Substitutions in a nanobody against a bacterial DUF2958 protein

The starting design is a 125-residue nanobody modelled against a bacterial DUF2958 domain-containing protein. Every structure and binding effect described here is computed, and nothing has been measured.

Target: MKLLSDEQAEKLPPLYATENIATKDKIVKIKFFTPDSNWTWYAVEYDKNEKIFFGFVNGHYPEWGYFSLEELEQIKGPLGLHIERDIHFKEQPFGQIKELQ

Starting design: EVQLVESGGGLVQPGGSLTLSCAASGFTISNNPFAWYRQAPGKKRELVAGINSSGSLIYMDSVKGRFTISRDNAKNSVYLQMNSLRAEDTAVYYCATDVEYRIRGEDKIGLQILWGQGTLVTVSS

The two are predicted to dock like this:
């Protein structure tokens, strides 16, 4: 399942573009989630060539790191459901995301 | 190392009951999703029952009212109570959950499905 349009990909800064921005102020542009599990991905940066995001991953442990668009598009959760993009998520600074507070 | 270990399978007559157990080790279950799948010889693995992350229960139509999935966080285990067993329930039963993995030496975070080795249930006269 396609998770990212070309237009959305263009709106994400490249990897390392926000390295001098405080964590709370980094703009999260896209949210992905597992409908049959409790994983959530908050994307801040994206490399169009490698198809790798940098962002916050709230899975078993909350942490910042890199994650693959192609892996997200292929994986199914334990109940057989694909990962989805949250179409209701509005871009906002990381520190303002209420579900993470 | 994280793993799931199923137990409780065996030979039972039609109409009988079995309780399958899935013990998790290497991590503590809490609100993790869990699923029971089964695979009969020559058939595809199919979802039997599940608990999603919100705690909602899902059952395949042919087992509704006969099978009950449950979770005991204190015992770090998930169960499948199987009642009114039929010959068509004969299969190897597997439990599954998701876990994270990392490629050694990289900061990449991945999701993968962890499967148990399975436990055989045979329903026969």
């Amino acid at each position: 399942m396609k998770l990212l349009s070309d237009e959305q990909a263009e709106k994400l800064p490249p990897l390392y573009a926000t390295e001098n921005i405080a964590t709370k102020d980094k703009i999260v542009k896209i949210k992905f989630f597992t409908p049959d599990s409790n994983w959530t991905w908050y994307a801040v940066e994206y490399d169009k060539n490698e198809k790798i995001f940098f962002g916050f991953v709230n899975g078993h442990y909350p942490e910042w790191g890199y994650f693959s668009l192609e892996e997200l598009e292929q994986i199914k959760g334990p109940l057989g459901l694909h990962i989805e993009r949250d179409i209701h998520f509005k871009e906002q600074p990381f520190g303002q995301i209420k579900e993470l507070q | 190392e994280v793993q799931l270990v199923e137990s409780g399978g065996g030979l039972v007559q039609p109409g009988g009951s079995l309780t399958l157990s899935c013990a998790a080790s290497g991590f503590t279950i809490s609100n993790n999703p869990f699923a029971w799948y089964r695979q009969a010889p020559g058939k595809k693995r199919e979802l039997v029952a599940g608990i999603n992350s919100s705690g909602s229960l899902i059952y395949m139509d042919s087992v509704k009212g006969r099978f009950t999935i449950s979770r005991d966080n204190a015992k770090n285990s998930v169960y499948l109570q199987m009642n009114s067993l039929r010959a068509e329930d004969t299969a190897v039963y597997y439990c599954a959950t998701d876990v994270e993995y990392r490629i050694r030496g990289e900061d990449k975070i991945g999701l993968q499905i962890l499967w148990g080795q399975g436990t055989l249930v045979t329903v026969s006269s």

Numbering runs sequentially along each chain rather than by an antibody scheme, and residues belong to the binder unless marked as the target's. CDR3 lies across a hydrophobic patch around target W39 and pairs its backbone with target Y66. CDR1 and CDR2 meet the loop containing target S37, while framework Y37 hydrogen-bonds to the backbone of target P78. Each trial is compared with the parent, the best design so far.

1. Q: D98 hydrogen-bonds to target S37 and rests on target P78, while L111 packs against target W39, W41 and I75. What does D98E + L111R do? A: The calculation strongly disfavors it and finds no reliable pose. A charge in the hydrophobic patch is a plausible cause, though the two substitutions are not separated.

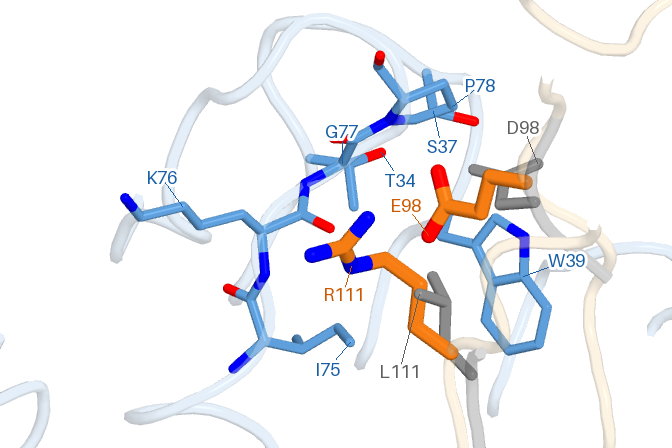
D98E + L111R laid onto the parent's pose near target S37, W39 and I75, with old side chains gray, new ones orange and target residues blue. Throughout, dashed lines are the polar contacts of just the one model drawn; the text goes by what most predictions agree on, which may be fewer bonds.

2. Q: P33 touches target S37 and P78, and I113 lies against target G77 and P78. How does P33Q + I113L compare? A: Predicted binding is about the same, so the parent stays. L113 keeps the isoleucine's contacts. Q33 gains a hydrogen bond to the backbone of target D36, but S53 loses its hold on target S37, so gains and losses may cancel.

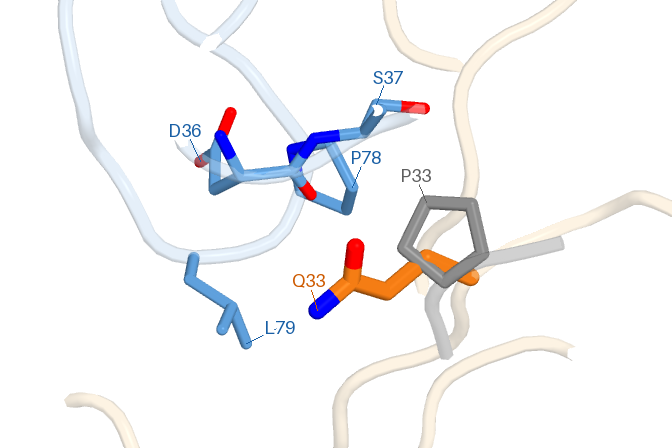
P33Q beside target D36, S37, P78 and L79.

3. Q: I103 in CDR3 has no lasting contact with the target. Does I103S matter? A: The variant is more likely to bind, by the model, and becomes the parent. S103 makes no consistent contact either, although K108 now leans on target Y66. The contacts do not clearly explain the gain.

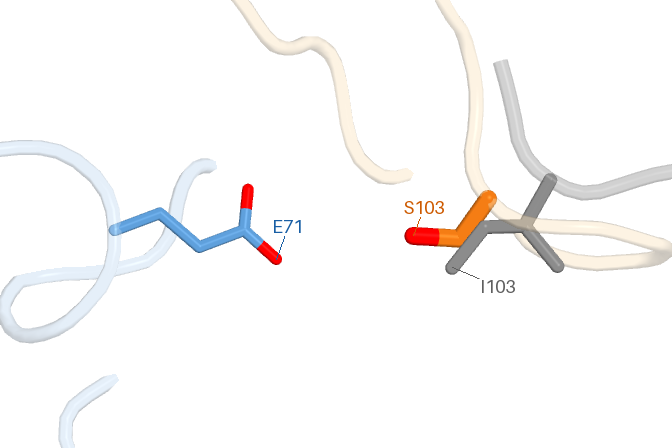
I103S with target E71.

4. Q: N31 hydrogen-bonds to target N38, and D98 to target S37 and, through its backbone, target H60. What follows from N31L + D98N? A: A much weaker binder is expected, with no dependable pose. Leucine cannot make the side-chain hydrogen bond at 31, and asparagine removes the charge at 98. Either could be responsible.

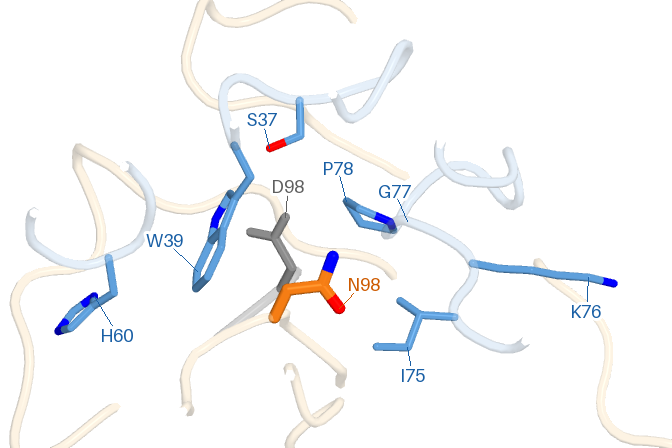
D98N among target S37, W39, H60 and P78.

5. Q: I58 only grazes target L79, as T97 does target P78. How does I58E + T97L fare? A: It is far less likely to bind, by the model, which cannot place it with confidence. Such marginal contacts explain little, though the added charge or bulk may disturb the binder's own shape.

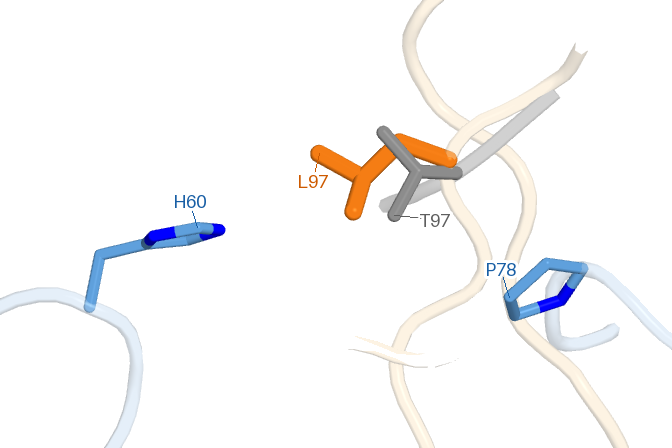
T97L laid onto the parent's pose, near target H60 and P78.

6. Q: I109 sits against target V57 and E63 and pairs its backbone with target Y66. What is the effect of I109M? A: The calculation disfavors it. M109 keeps those contacts and also reaches target G65, so lost contacts are not the explanation. A stiffer, beta-branched side chain may better suit this paired backbone.

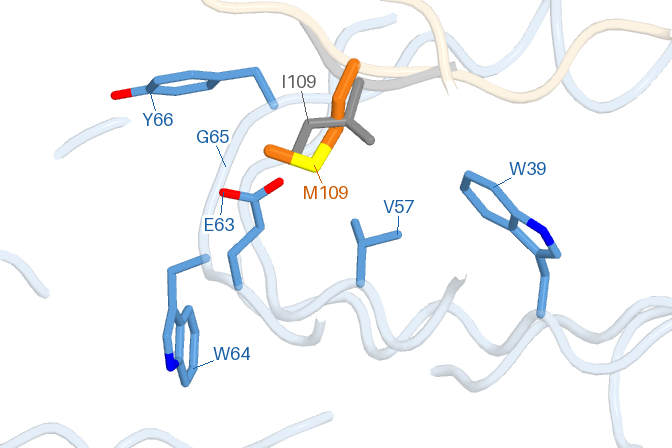
I109M with target V57, E63, G65 and Y66.

7. Q: L111 nestles among target W39, W41 and I75. What happens with L111F? A: Predicted binding falls steeply, and no trustworthy pose emerges. Phenylalanine is still hydrophobic, so its larger, flat ring probably fits this parent's interface less easily than leucine.

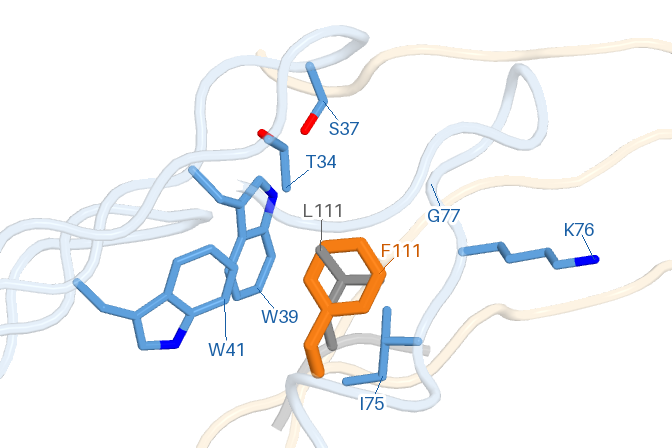
L111F among target T34, W39, W41 and I75.

8. Q: I113 covers target G77 and P78. How does I113V, one carbon smaller, perform? A: It is expected to be a weaker binder. V113 touches the same residues, while Y101 loses its hydrogen bond to target E71. Since leucine is tolerated in trial 2, valine may be too small to pack as closely.

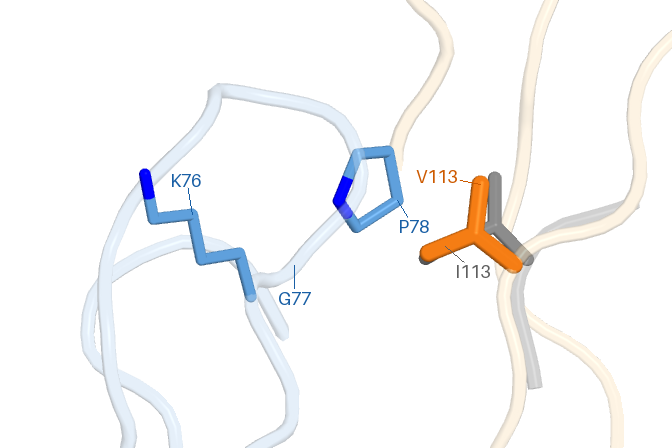
I113V against target K76, G77 and P78.

9. Q: K108 leans on target Y66, and G110 skims target W39 and E71. What comes of K108I + G110V? A: The pair is favored by the calculation and carried forward. I108 contacts target I52, Y66 and F67, V110 meets target E71, and I109 gains target W39. This broader packing likely outweighs the loss of Y101's hydrogen bond to target E71, though neither substitution can be credited alone.

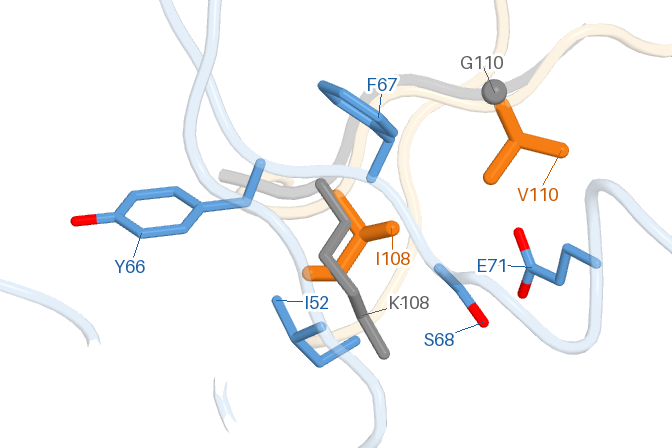
K108I + G110V beside target I52, Y66, F67 and E71.

10. Q: I109 now touches target W39, V57, E63 and G65, with its backbone still bonded to target Y66. What does I109N do? A: Binding becomes far less likely, by the model, with no convincing pose. Asparagine is similar in size but polar. Together with I109M, this suggests that both hydrophobicity and shape matter here.

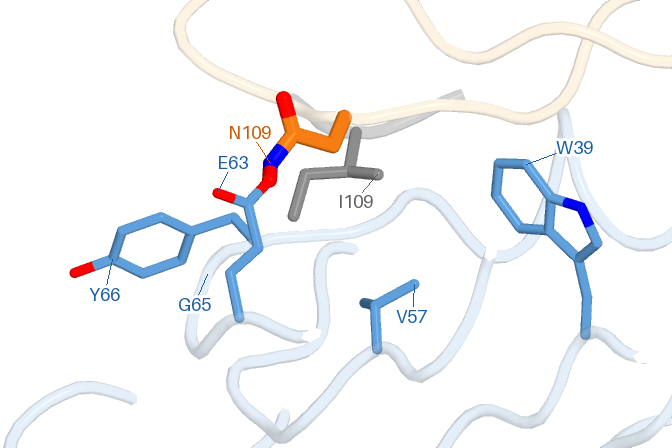
I109N with target W39, V57, E63, G65 and Y66.

11. Q: R104 brushes target E50 and I52. Does R104A change the prediction? A: Expected binding is essentially unchanged, and the parent is retained. A104 has no persistent target contact, which suggests that the arginine adds little despite the nearby acid.

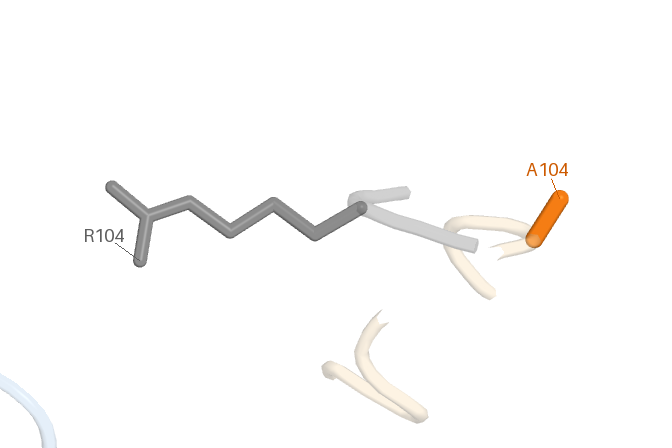
R104A with the parent laid onto the variant's pose and no target residue near enough to draw.

12. Q: G50 scarcely reaches target L79, while E100 rests on target W39 and Y61, close to the like charge of target E63. How does G50F + E100Q fare? A: The model expects a weaker binder. F50 packs against target P78 and L79, and Q100 hydrogen-bonds to target E63 and the backbone of target H60 and Y61. However, S53 loses target S37 and D98 loses target P78. The bulky ring may shift the binder, but the glutamine's own effect is unknown.

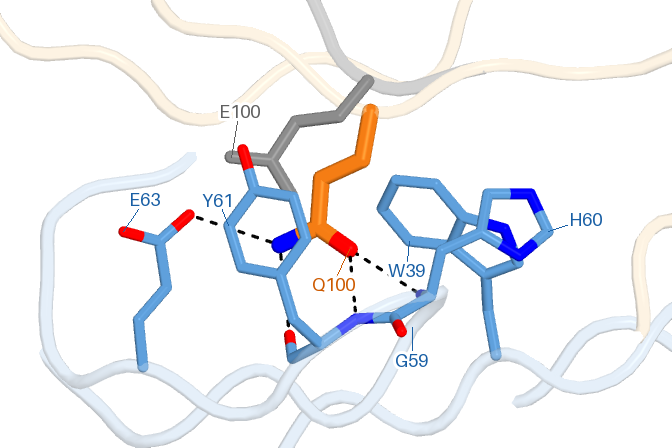
E100Q among target W39, H60, Y61 and E63.

13. Q: P33 lies on target S37 and P78, and N52 lightly touches target D36 and L79. What results from P33G + N52Y? A: A stronger binder is expected, and it becomes the parent. The G33 backbone hydrogen-bonds to target S37, and Y52 packs against target D36 and L79. N32 also bonds to target H60 and A35 meets target L79, although D98 leaves target P78. Glycine may let CDR1 settle closer while tyrosine fills adjacent space, but their shares are unresolved.

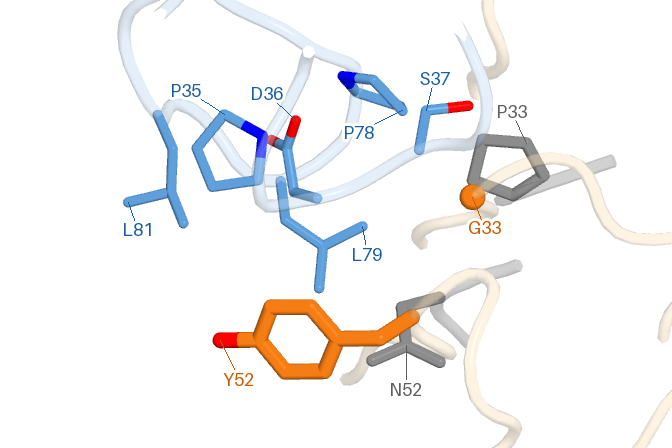
P33G + N52Y beside target D36, S37, P78 and L79.

14. Q: N32 hydrogen-bonds to target H60, and L111 contacts target W39, W41 and I75. What about N32R + L111G? A: It is heavily disfavored by the calculation and has no settled pose. Removing the leucine side chain probably leaves a hydrophobic gap, and the long arginine may add to the cost.

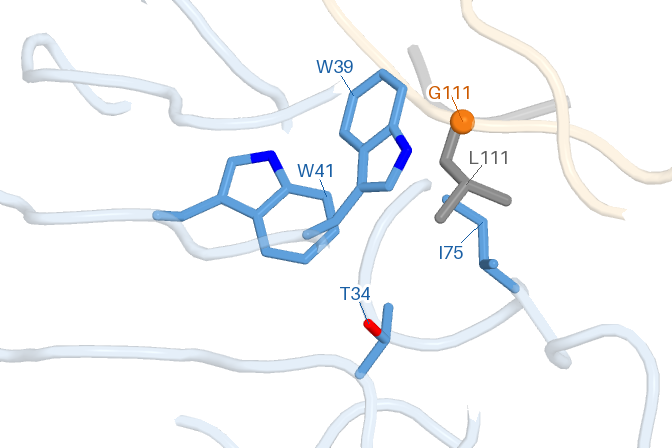
L111G with target T34, W39, W41 and I75.

15. Q: G50 sits at the fringe of target L79, and the D98 side chain now hydrogen-bonds to target S37 and W39. How does G50R + D98R compare? A: By the model it is much less likely to bind, and its placement is uncertain. Swapping a short hydrogen-bond acceptor for a long, positive donor probably breaks the bonds at 98, and R50 may crowd its surroundings.

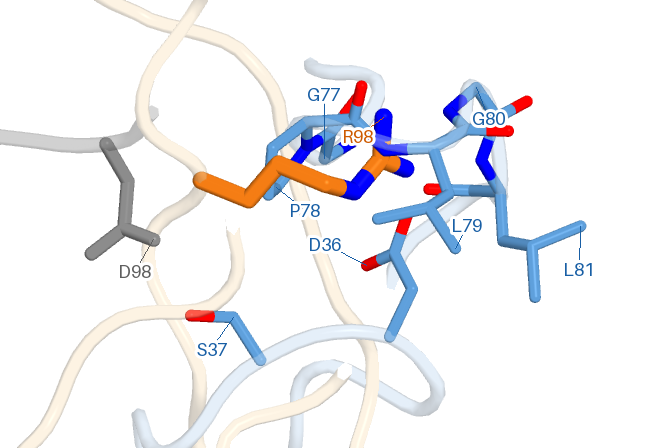
D98R laid onto the parent's pose, near target D36, S37, P78 and L79.

16. Q: D98 bonds to target S37, W39 and H60, and L111 lies against target W39, W41 and I75. What does D98E + L111F do in this parent? A: The calculation disfavors it, though a pose is retained. E98 keeps the hydrogen bonds and F111 adds target T34 and G77, while N32 loses target H60. The extra bulk may strain the fit. The penalty is milder than for L111F in trial 7, perhaps because the newer parent or E98 helps accommodate the ring.

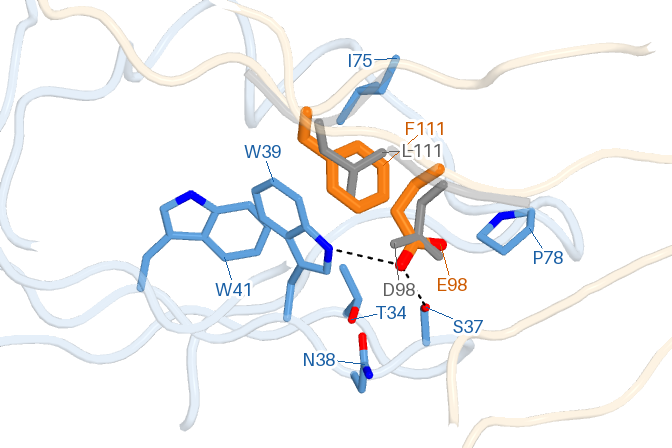
D98E + L111F among target T34, S37, W39, W41 and I75.

17. Q: E100 touches target W39 near target E63, and L111 occupies the patch around target W41 and I75. What follows from E100R + L111V? A: A far weaker binder is expected, with no credible pose. Arginine could in principle pair with target E63, but valine may underfill the patch, or the arginine may itself fit poorly.

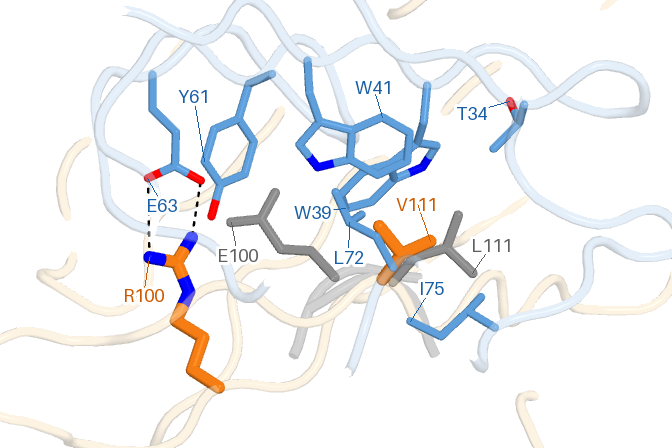
E100R + L111V with target W39, W41, Y61, E63 and I75.

18. Q: F27 rests against target H60. What difference does F27Y make? A: The variant is about as likely to bind, by the model, and is not carried forward. Y27 keeps the contact, while N32 loses its bond to the same histidine. Either aromatic ring appears to serve.

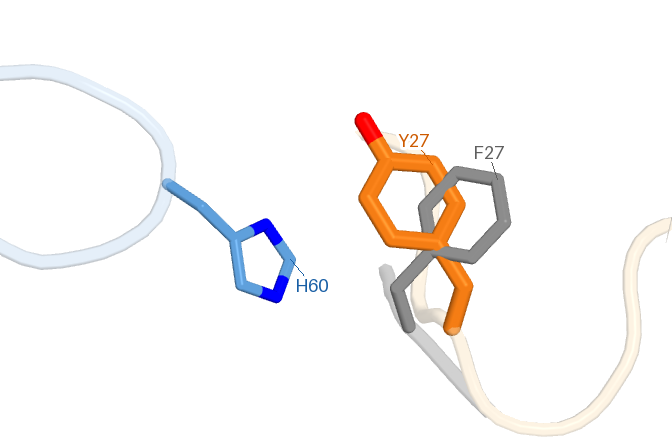
F27Y beside target H60.

19. Q: G50 has only a glancing contact with target L79, and I113 lies on target G77 and P78. How does G50S + I113R fare? A: The calculation strongly disfavors it. The binder adopts a different pose, with S50 just reaching target Y66 and R113 grazing target F54. A charged side chain probably suits the target's glycine-proline surface poorly, although serine may contribute.

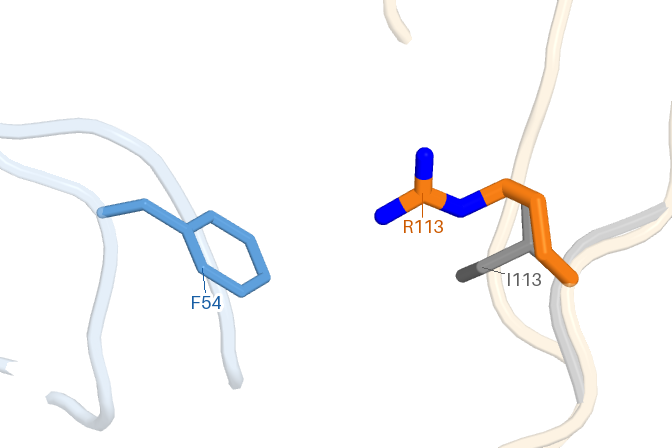
I113R near target F54, with the parent laid onto the variant's pose.

The best design overall comes from trial 13 and carries P33G + N52Y + I103S + K108I + G110V. It is predicted to be a much stronger binder than the start, with a confidently modelled interface.

Final design: EVQLVESGGGLVQPGGSLTLSCAASGFTISNNGFAWYRQAPGKKRELVAGIYSSGSLIYMDSVKGRFTISRDNAKNSVYLQMNSLRAEDTAVYYCATDVEYRSRGEDIIVLQILWGQGTLVTVSS

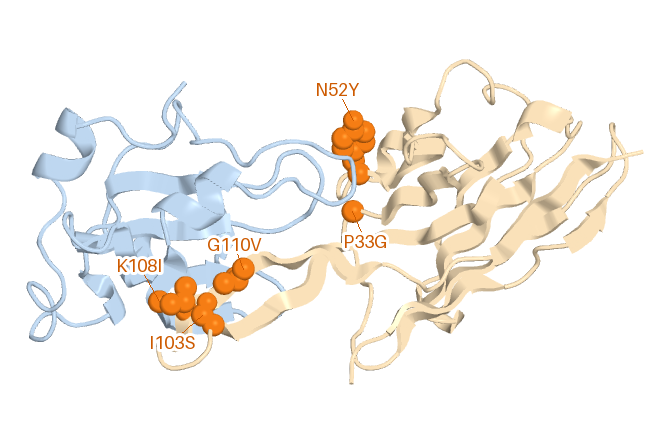
The final complex, with the target pale blue, the binder pale orange and side chains that differ from the start as orange spheres.

Against this target, the predictions favor a closely fitted aliphatic stretch in CDR3. That means isoleucine at 109 beside target V57, with its backbone paired to target Y66, leucine at 111 against target W39, W41 and I75, and isoleucine or leucine at 113 over target G77 and P78. I108 and V110, favored together, extend this surface toward target F67 and E71.

Beside that stretch, the model prefers a short aspartate at 98 bonding to target S37 and W39, and the combination of G33 and Y52 against target D36, S37 and L79. The final model also retains a salt bridge from R102 to target E63 and a hydrogen bond from Y37 to target P78, though neither position is varied. Serine is preferred to isoleucine at 103, while 27 and 104 tolerate the changes tried.

The predictions argue against polar or charged residues at 109, 111 and 113, against shrinking or enlarging L111, and against replacing D98 or adding bulk at 50, though several of these cautions rest only on paired substitutions. Fit appears to matter more than added contacts, since some variants touch more of the target and are still expected to bind more weakly.